The target is a resolvase/invertase-type recombinase catalytic domain-containing protein from Halalkalicoccus, with the sequence: MTTSNASHRIVVYLRASASLPARERQREVIERVERLERQGRIAGLRVRHWDDRVVVENGADGTVETFEAFKARAAEIGHTIEPFFQEHERADAREIVFPIICIAVHSGDELVRVFPCRDETAAYSVWDCLTALETDGELVGLAD

The starting design is a 94-residue minibinder: SLSEDFSEFASIKAETEFQEFLELGAEGRSIEDLKKAEEQKEKLLKHKNDPKAIQFLKELLAKYGVDLSKSGKKDFSIEELHDAFIEHLEKKLQ

Modelled complex:
Amino acid sequence: MTTSNASHRIVVYLRASASLPARERQREVIERVERLERQGRIAGLRVRHWDDRVVVENGADGTVETFEAFKARAAEIGHTIEPFFQEHERADAREIVFPIICIAVHSGDELVRVFPCRDETAAYSVWDCLTALETDGELVGLAD
Amino acid sequence: SLSEDFSEFASIKAETEFQEFLELGAEGRSIEDLKKAEEQKEKLLKHKNDPKAIQFLKELLAKYGVDLSKSGKKDFSIEELHDAFIEHLEKKLQ
């Protein structure tokens, strides 16, 4: 019995300032997840935007909290979200750099997976996530 | 220390363009995507005279798994770094 992804909720994060080729990829991702929602293959879809980076002095930003949750969840399963997300220190501030597209998969209120991500052997892209959802397959990287 | 923020790092524009270049290439799924990544070379070359941009790209490539140690070189041009990434992607598509 395959576990259905129809109970999963998807949040897609898009970089608000992106070049034309990057926006074309963003559009494709949105079209594909919208199709999945219409087909009942996922339980819900939310689209959010973020700047390419955020500068943090004292942390209390919802975007920073989101990043930390993504990083922590990846670490729980032996993954990292670097280098797709990057942390830098500049002078007295921390900067977090965000990817063009990120997909977060939730089951109920729980964050299940974040894409893109990697382990020591492979990277798992937003496209791998979409393919898994479209084929009712296992989300890439869960078994590894 | 504050006066050195931009002297220690590539300009924000260069960093954004390099990260986008690597994301577009690394998430490429086909020869067509690889060709689109190659077309970004001109954007990277705008930073060829910025040693901090070169260092940033070198470090970012290492994070993407590109092995630059085989050449025996320690200094790279933007062109060489771009070409090394394209070669890396070509191997992934084989």

The site on the target combines a largely nonpolar patch (Pro21, Ala22, Pro99, Ile100) bordered by Arg15 and Arg25, a charged group (Asp52, Arg53, Arg90, Glu95), and a stretch from Pro83 to His88. The binder meets the first two mainly with helix 1, while its helix 3 lies against the third. All structures and binding effects described here are computed, not measured. Each variant is made from, and compared with, the best design so far.

## Variant 1: D33K

D33K reverses a charge in binder helix 2, where Asp33 grazes target Arg25. The result is a large predicted loss, and the binder cannot be placed reliably. Repulsion between the lysine and Arg25 is a plausible cause.

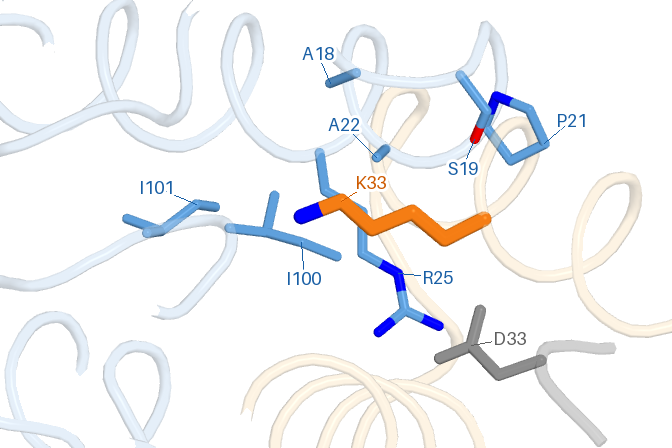
D33K laid onto the earlier pose, with the old side chain gray, the new one orange, and target residues, including Pro21 and Arg25, blue. The close-ups each come from a single predicted structure, whose polar contacts are dashed; only those that persist from model to model count as bonds in the text.

## Variant 2: L24Q

Leu24 in binder helix 1 rests against target Pro21, Ala22, Arg25 and Ile100, and its backbone hydrogen-bonds to Arg25. With L24Q, the modelled interaction gets much weaker. No dependable binding arrangement emerges, probably because a polar amide is costly to bury in this patch.

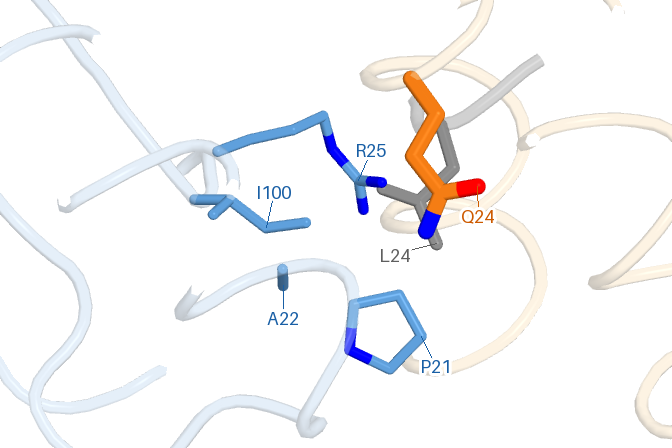
L24Q with target Pro21, Ala22, Arg25 and Ile100.

## Variant 3: E15D and T16Y

E15D shortens binder Glu15, which forms salt bridges with target Arg53 and Arg90. T16Y enlarges its helix 1 neighbour, which hydrogen-bonds to target Asp52. The predicted effect is strongly negative, leaving the binder's position uncertain. Aspartate may fall short of the arginines or tyrosine may crowd the interface, but the two effects cannot be separated.

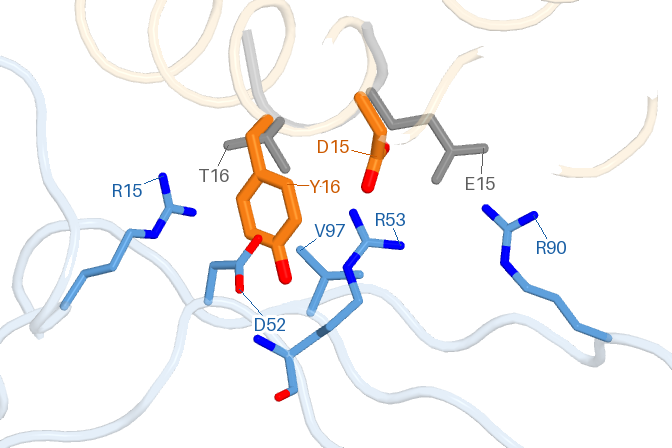
E15D and T16Y laid onto the earlier pose, with target Asp52, Arg53 and Arg90.

## Variant 4: G28D

G28D adds an acidic side chain in the loop after binder helix 1, where Gly28 lightly contacts target Arg25. This variant is expected to be a much weaker binder and yields no trustworthy complex. Despite the nearby arginine, the loop may not accommodate a group of this size and charge.

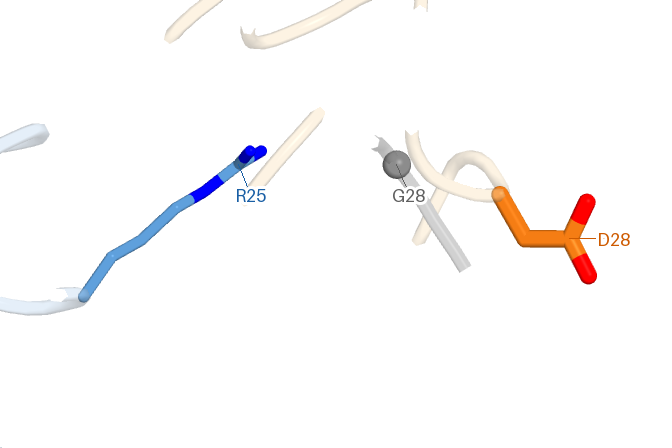
G28D laid onto the earlier pose, beside target Arg25.

## Variant 5: Q19V and E27G

Q19V and E27G both alter binder helix 1. Gln19 hydrogen-bonds to the backbone of target Phe84, and Glu27 skims target Arg25, Pro116 and Ser125 through Trp127. The pair brings a large predicted loss, with no reliable contacts to inspect. Valine cannot make the side-chain hydrogen bond and glycine tends to loosen helices, so either could contribute.

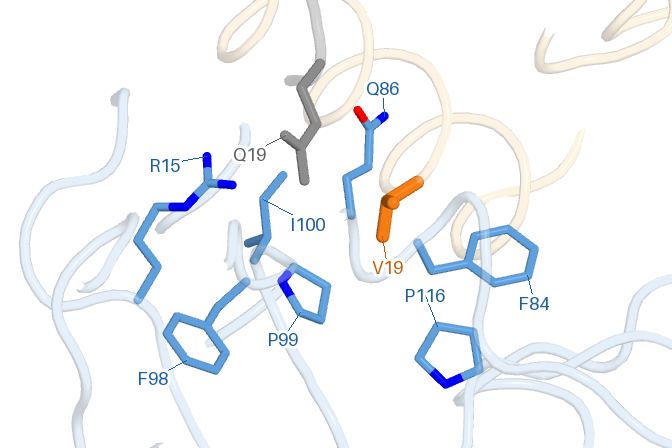
Q19V laid onto the earlier pose, with target Arg15, Phe84 and Gln86.

## Variant 6: Y64D

Y64D replaces the tyrosine in binder helix 3 that lies against target Pro83 and Phe84. The modelled interaction becomes far weaker, and the binder has no well-defined placement. A small carboxylate is presumably a poor substitute for an aromatic ring on this nonpolar surface.

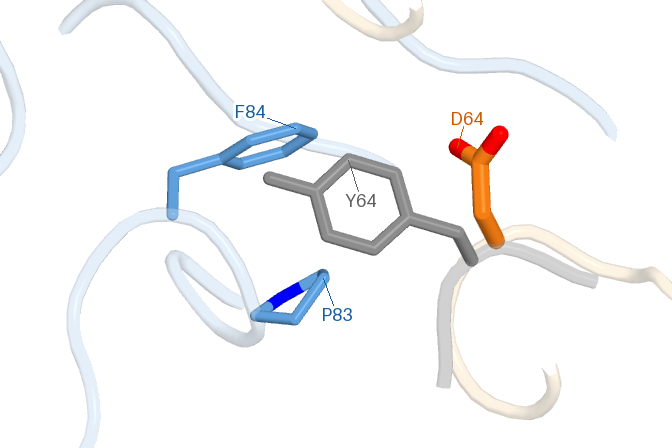
Y64D laid onto the earlier pose, with target Pro83 and Phe84.

## Variant 7: F9M

F9M changes a residue in binder helix 1 that has no persistent contact with the target. Predicted binding is essentially unchanged, so the starting design remains the best design so far. Met9 also stays off the target, which likely explains the result. Elsewhere, binder Glu20 gains packing against target Ser19, and binder Lys63 loses contact with target Pro83.

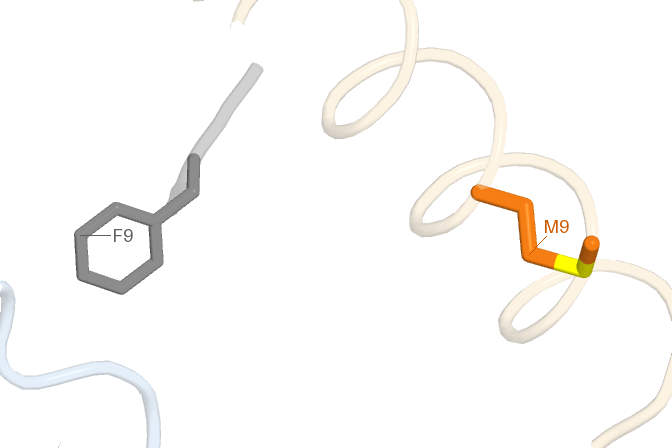
F9M with the old binder laid onto the new pose and no target residue close enough to draw.

## Variant 8: Q19W and G28D

Q19W replaces the binder glutamine that bonds to the backbone of target Phe84, and G28D again alters the loop near target Arg25. The predicted effect is strongly negative, and the geometry of the complex is unresolved. Because G28D alone gives a large predicted loss, this says little about tryptophan.

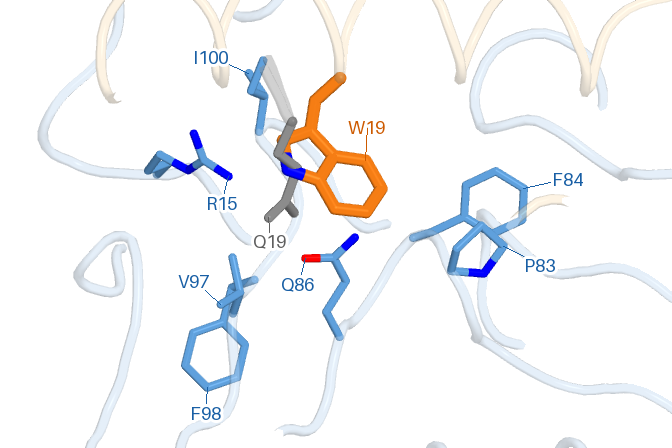
Q19W with target residues including Arg15, Phe84, Gln86 and Val97.

## Variant 9: I12K

I12K puts a positive charge in binder helix 1, where Ile12 leans on target Arg53. The result is a predicted gain, and I12K is carried forward. Lys12 keeps the packing, adds a backbone hydrogen bond to Arg53 and forms a salt bridge with target Glu95. Lysine probably suits the position because its hydrocarbon stem can lie along the arginine while its tip reaches the acid.

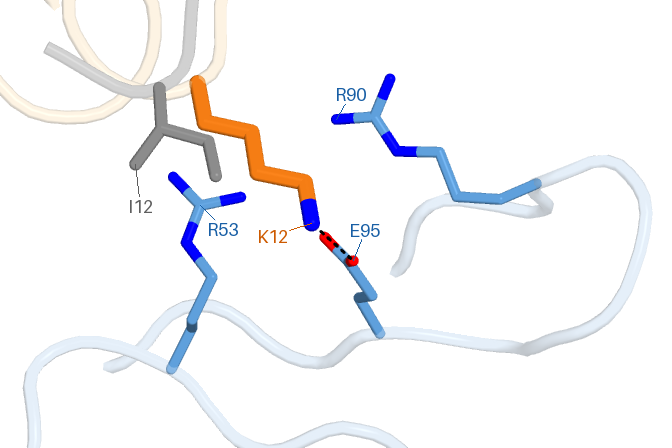
I12K with target Arg53, Arg90 and Glu95.

## Variant 10: E15S

E15S removes the binder carboxylate that pairs with target Arg53 and Arg90. The modelled interaction gets weaker. Ser15 hydrogen-bonds to Arg53, but the salt bridges are gone. Binder Lys12 loses its bridge to target Glu95 and sits near the like charge of Arg90, while binder Glu27 loses a hydrogen bond to target Trp127. Glutamate appears to balance the positive charges gathered around position 15.

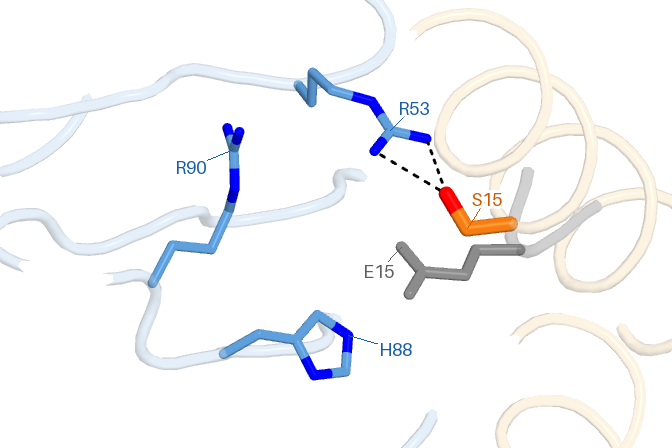
E15S with target Arg53, His88 and Arg90.

## Variant 11: K12Y

K12Y substitutes an aromatic ring for the binder lysine that contacts target Arg53 and pairs with Glu95. A much weaker binder is expected. Tyr12 retains the Arg53 contacts, lies against target Arg90 and Glu95, and hydrogen-bonds to Arg90, but forms no salt bridge. Charge pairing seems to matter more here than added contact, although the contacts do not fully explain the size of the effect.

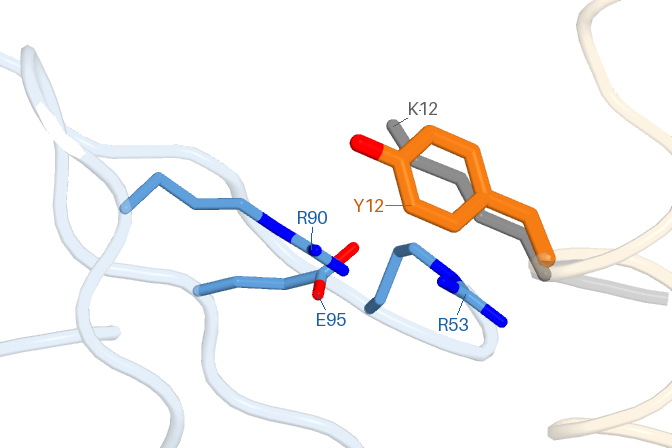
K12Y with target Arg53, Arg90 and Glu95.

## Variant 12: G28A and F56Y

G28A adds a methyl group to the binder loop near target Arg25. F56Y adds a hydroxyl to the helix 3 ring that rests on target His88. The predicted effect is positive, and both replacements are kept.

Ala28 has no lasting target contact, whereas Tyr56 hydrogen-bonds to target Gln86. The binder shifts, so that its Gln19 also bonds to Gln86 and its Leu22 meets target Pro83. It gives up the Lys12 backbone bond to target Arg53, whose like charge is now close, along with the links from Glu15 to target Arg90 and from Thr16 to target Asp52. The new hydrogen bonds or a stiffer loop may outweigh these costs, but neither replacement is tested alone.

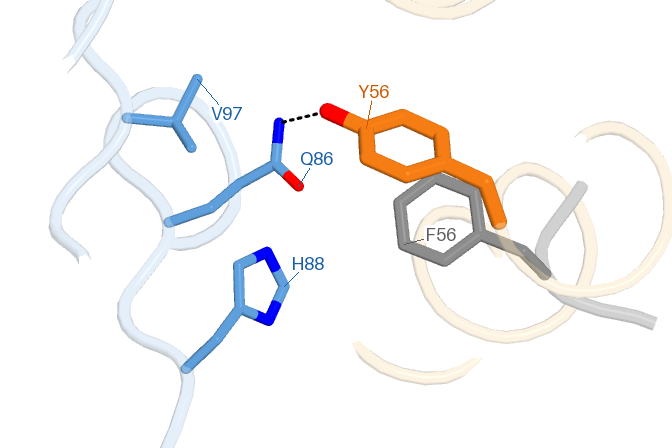
F56Y with target Gln86, His88 and Val97.

## Variant 13: L60Q

Leu60 in binder helix 3 sits against target Pro83 and Gln86. With L60Q the modelled interaction gets stronger, making this the best design so far. Gln60 hydrogen-bonds to Gln86, and the binder shifts again. Its Lys12 and Thr16 regain their bonds to target Arg53 and Asp52, while its Gln19 and Leu22 lose their recently gained contacts. The benefit may come from both a polar partner for Gln86 and the reseating of helix 1.

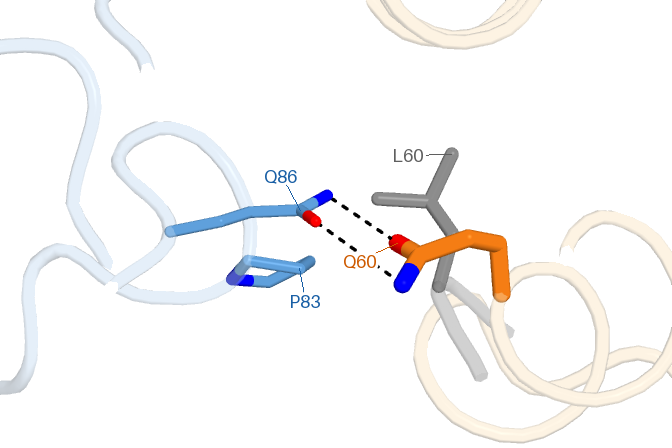
L60Q with target Pro83 and Gln86.

## Variant 14: L24W

L24W enlarges the binder leucine nestled among target Pro21, Ala22, Arg25 and Ile100. A large predicted loss follows. Trp24 contacts only Arg25, and binder Lys12 and Thr16 lose hydrogen bonds to target Arg53. The indole is probably too bulky for the patch and disturbs the fit further along the helix.

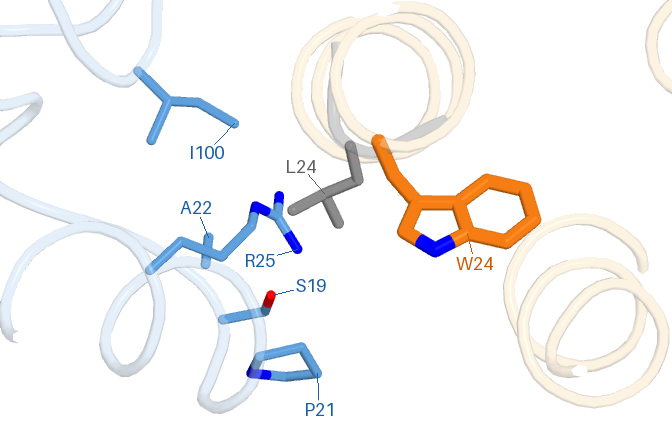
L24W with target Ser19, Pro21, Ala22, Arg25 and Ile100.

## Variant 15: K12W and R29S

K12W replaces the binder lysine that engages target Arg53 and Glu95. R29S shortens a binder loop arginine that pairs with target Glu28, rests on Trp127 and lies near Arg32. This variant is expected to bind far more weakly.

Trp12 lies against target Arg53 and Val55, and Ser29 makes no consistent contact. Binder Glu20 and Tyr56 lose their respective bonds to target Arg15 and Gln86, and binder Lys36 approaches the like charge of target Arg25. Lost salt bridges are a likely cause, though each replacement's share is unknown.

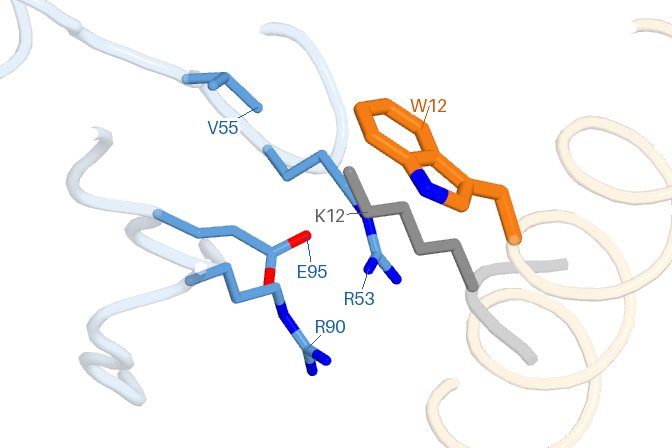
K12W with target Arg53, Val55, Arg90 and Glu95.

## Variant 16: Q19S

Q19S shortens binder Gln19, which at this stage hydrogen-bonds to target Arg15 and contacts Val97. It gives a predicted gain and is carried forward. The serine keeps the bond to Arg15, which also gains one from the backbone of binder Thr16 but loses its salt bridge with binder Glu20. A smaller polar side chain may give the arginine room to settle against helix 1.

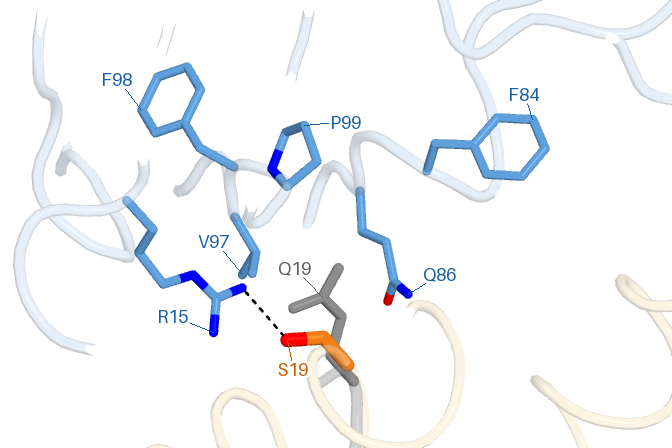
Q19S with target residues including Arg15, Phe84 and Val97.

## Variant 17: L24I

L24I moves the branch point of the binder side chain that contacts target Pro21, Ala22, Arg25 and Ile100. The predicted effect is negative, so leucine stays. Ile24 keeps the same partners, and binder Tyr56 gains a hydrogen bond to target His88, so the contacts do not explain the result. Branching nearer the backbone may suit the helix or the patch less well.

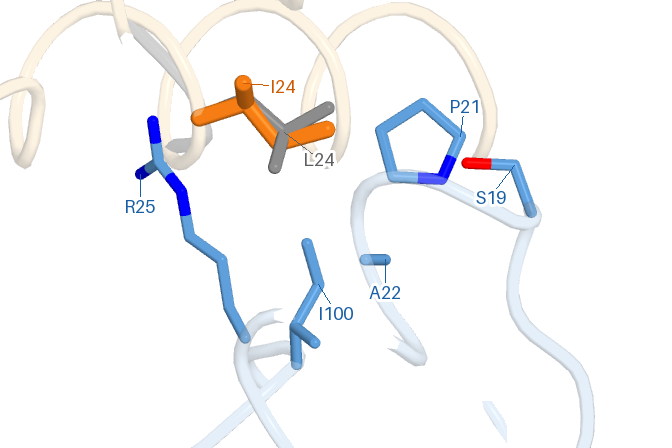
L24I with target Ser19, Pro21, Ala22, Arg25 and Ile100.

## The final design and the target's preferences

The best design overall is variant 16, which carries I12K, Q19S, G28A, F56Y and L60Q. It is expected to be a much stronger binder than the starting design, and its interface is modelled with confidence. Its sequence is: SLSEDFSEFASKKAETEFSEFLELGAEARSIEDLKKAEEQKEKLLKHKNDPKAIQYLKEQLAKYGVDLSKSGKKDFSIEELHDAFIEHLEKKLQ

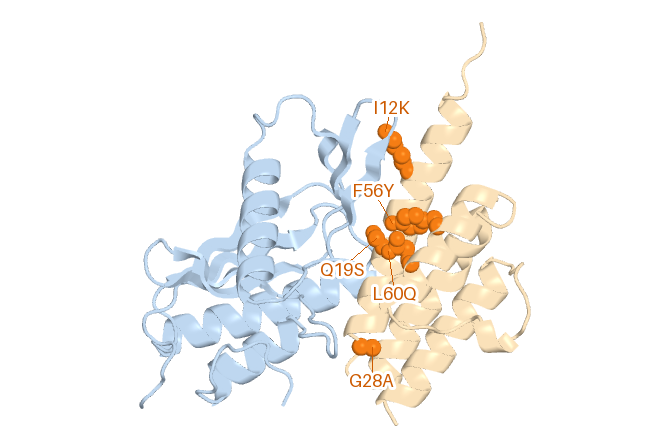
The final complex, with the target pale blue, the binder pale orange, and side chains that differ from the start as orange spheres.

In binder helix 1, the predictions favor leucine at position 24, against target Pro21, Ala22 and Ile100, over polar, bulkier or differently branched residues. They favor complementary charges at binder positions 12 and 15: lysine for target Glu95, and glutamate for target Arg53 and Arg90. A small polar residue at binder position 19 suits target Arg15.

In binder helix 3, they favor an aromatic ring at position 64 over target Pro83 and Phe84, and hydrogen-bonding partners for target Gln86. Binder Gln60 fills that role, as does Tyr56, although the latter is introduced only together with Ala28.

Near target Arg25, the predictions argue against lysine at binder position 33 and aspartate at position 28. They also disfavor large aromatics in place of binder Lys12 or Leu24, where matching charge and shape appears to count for more than adding bulk.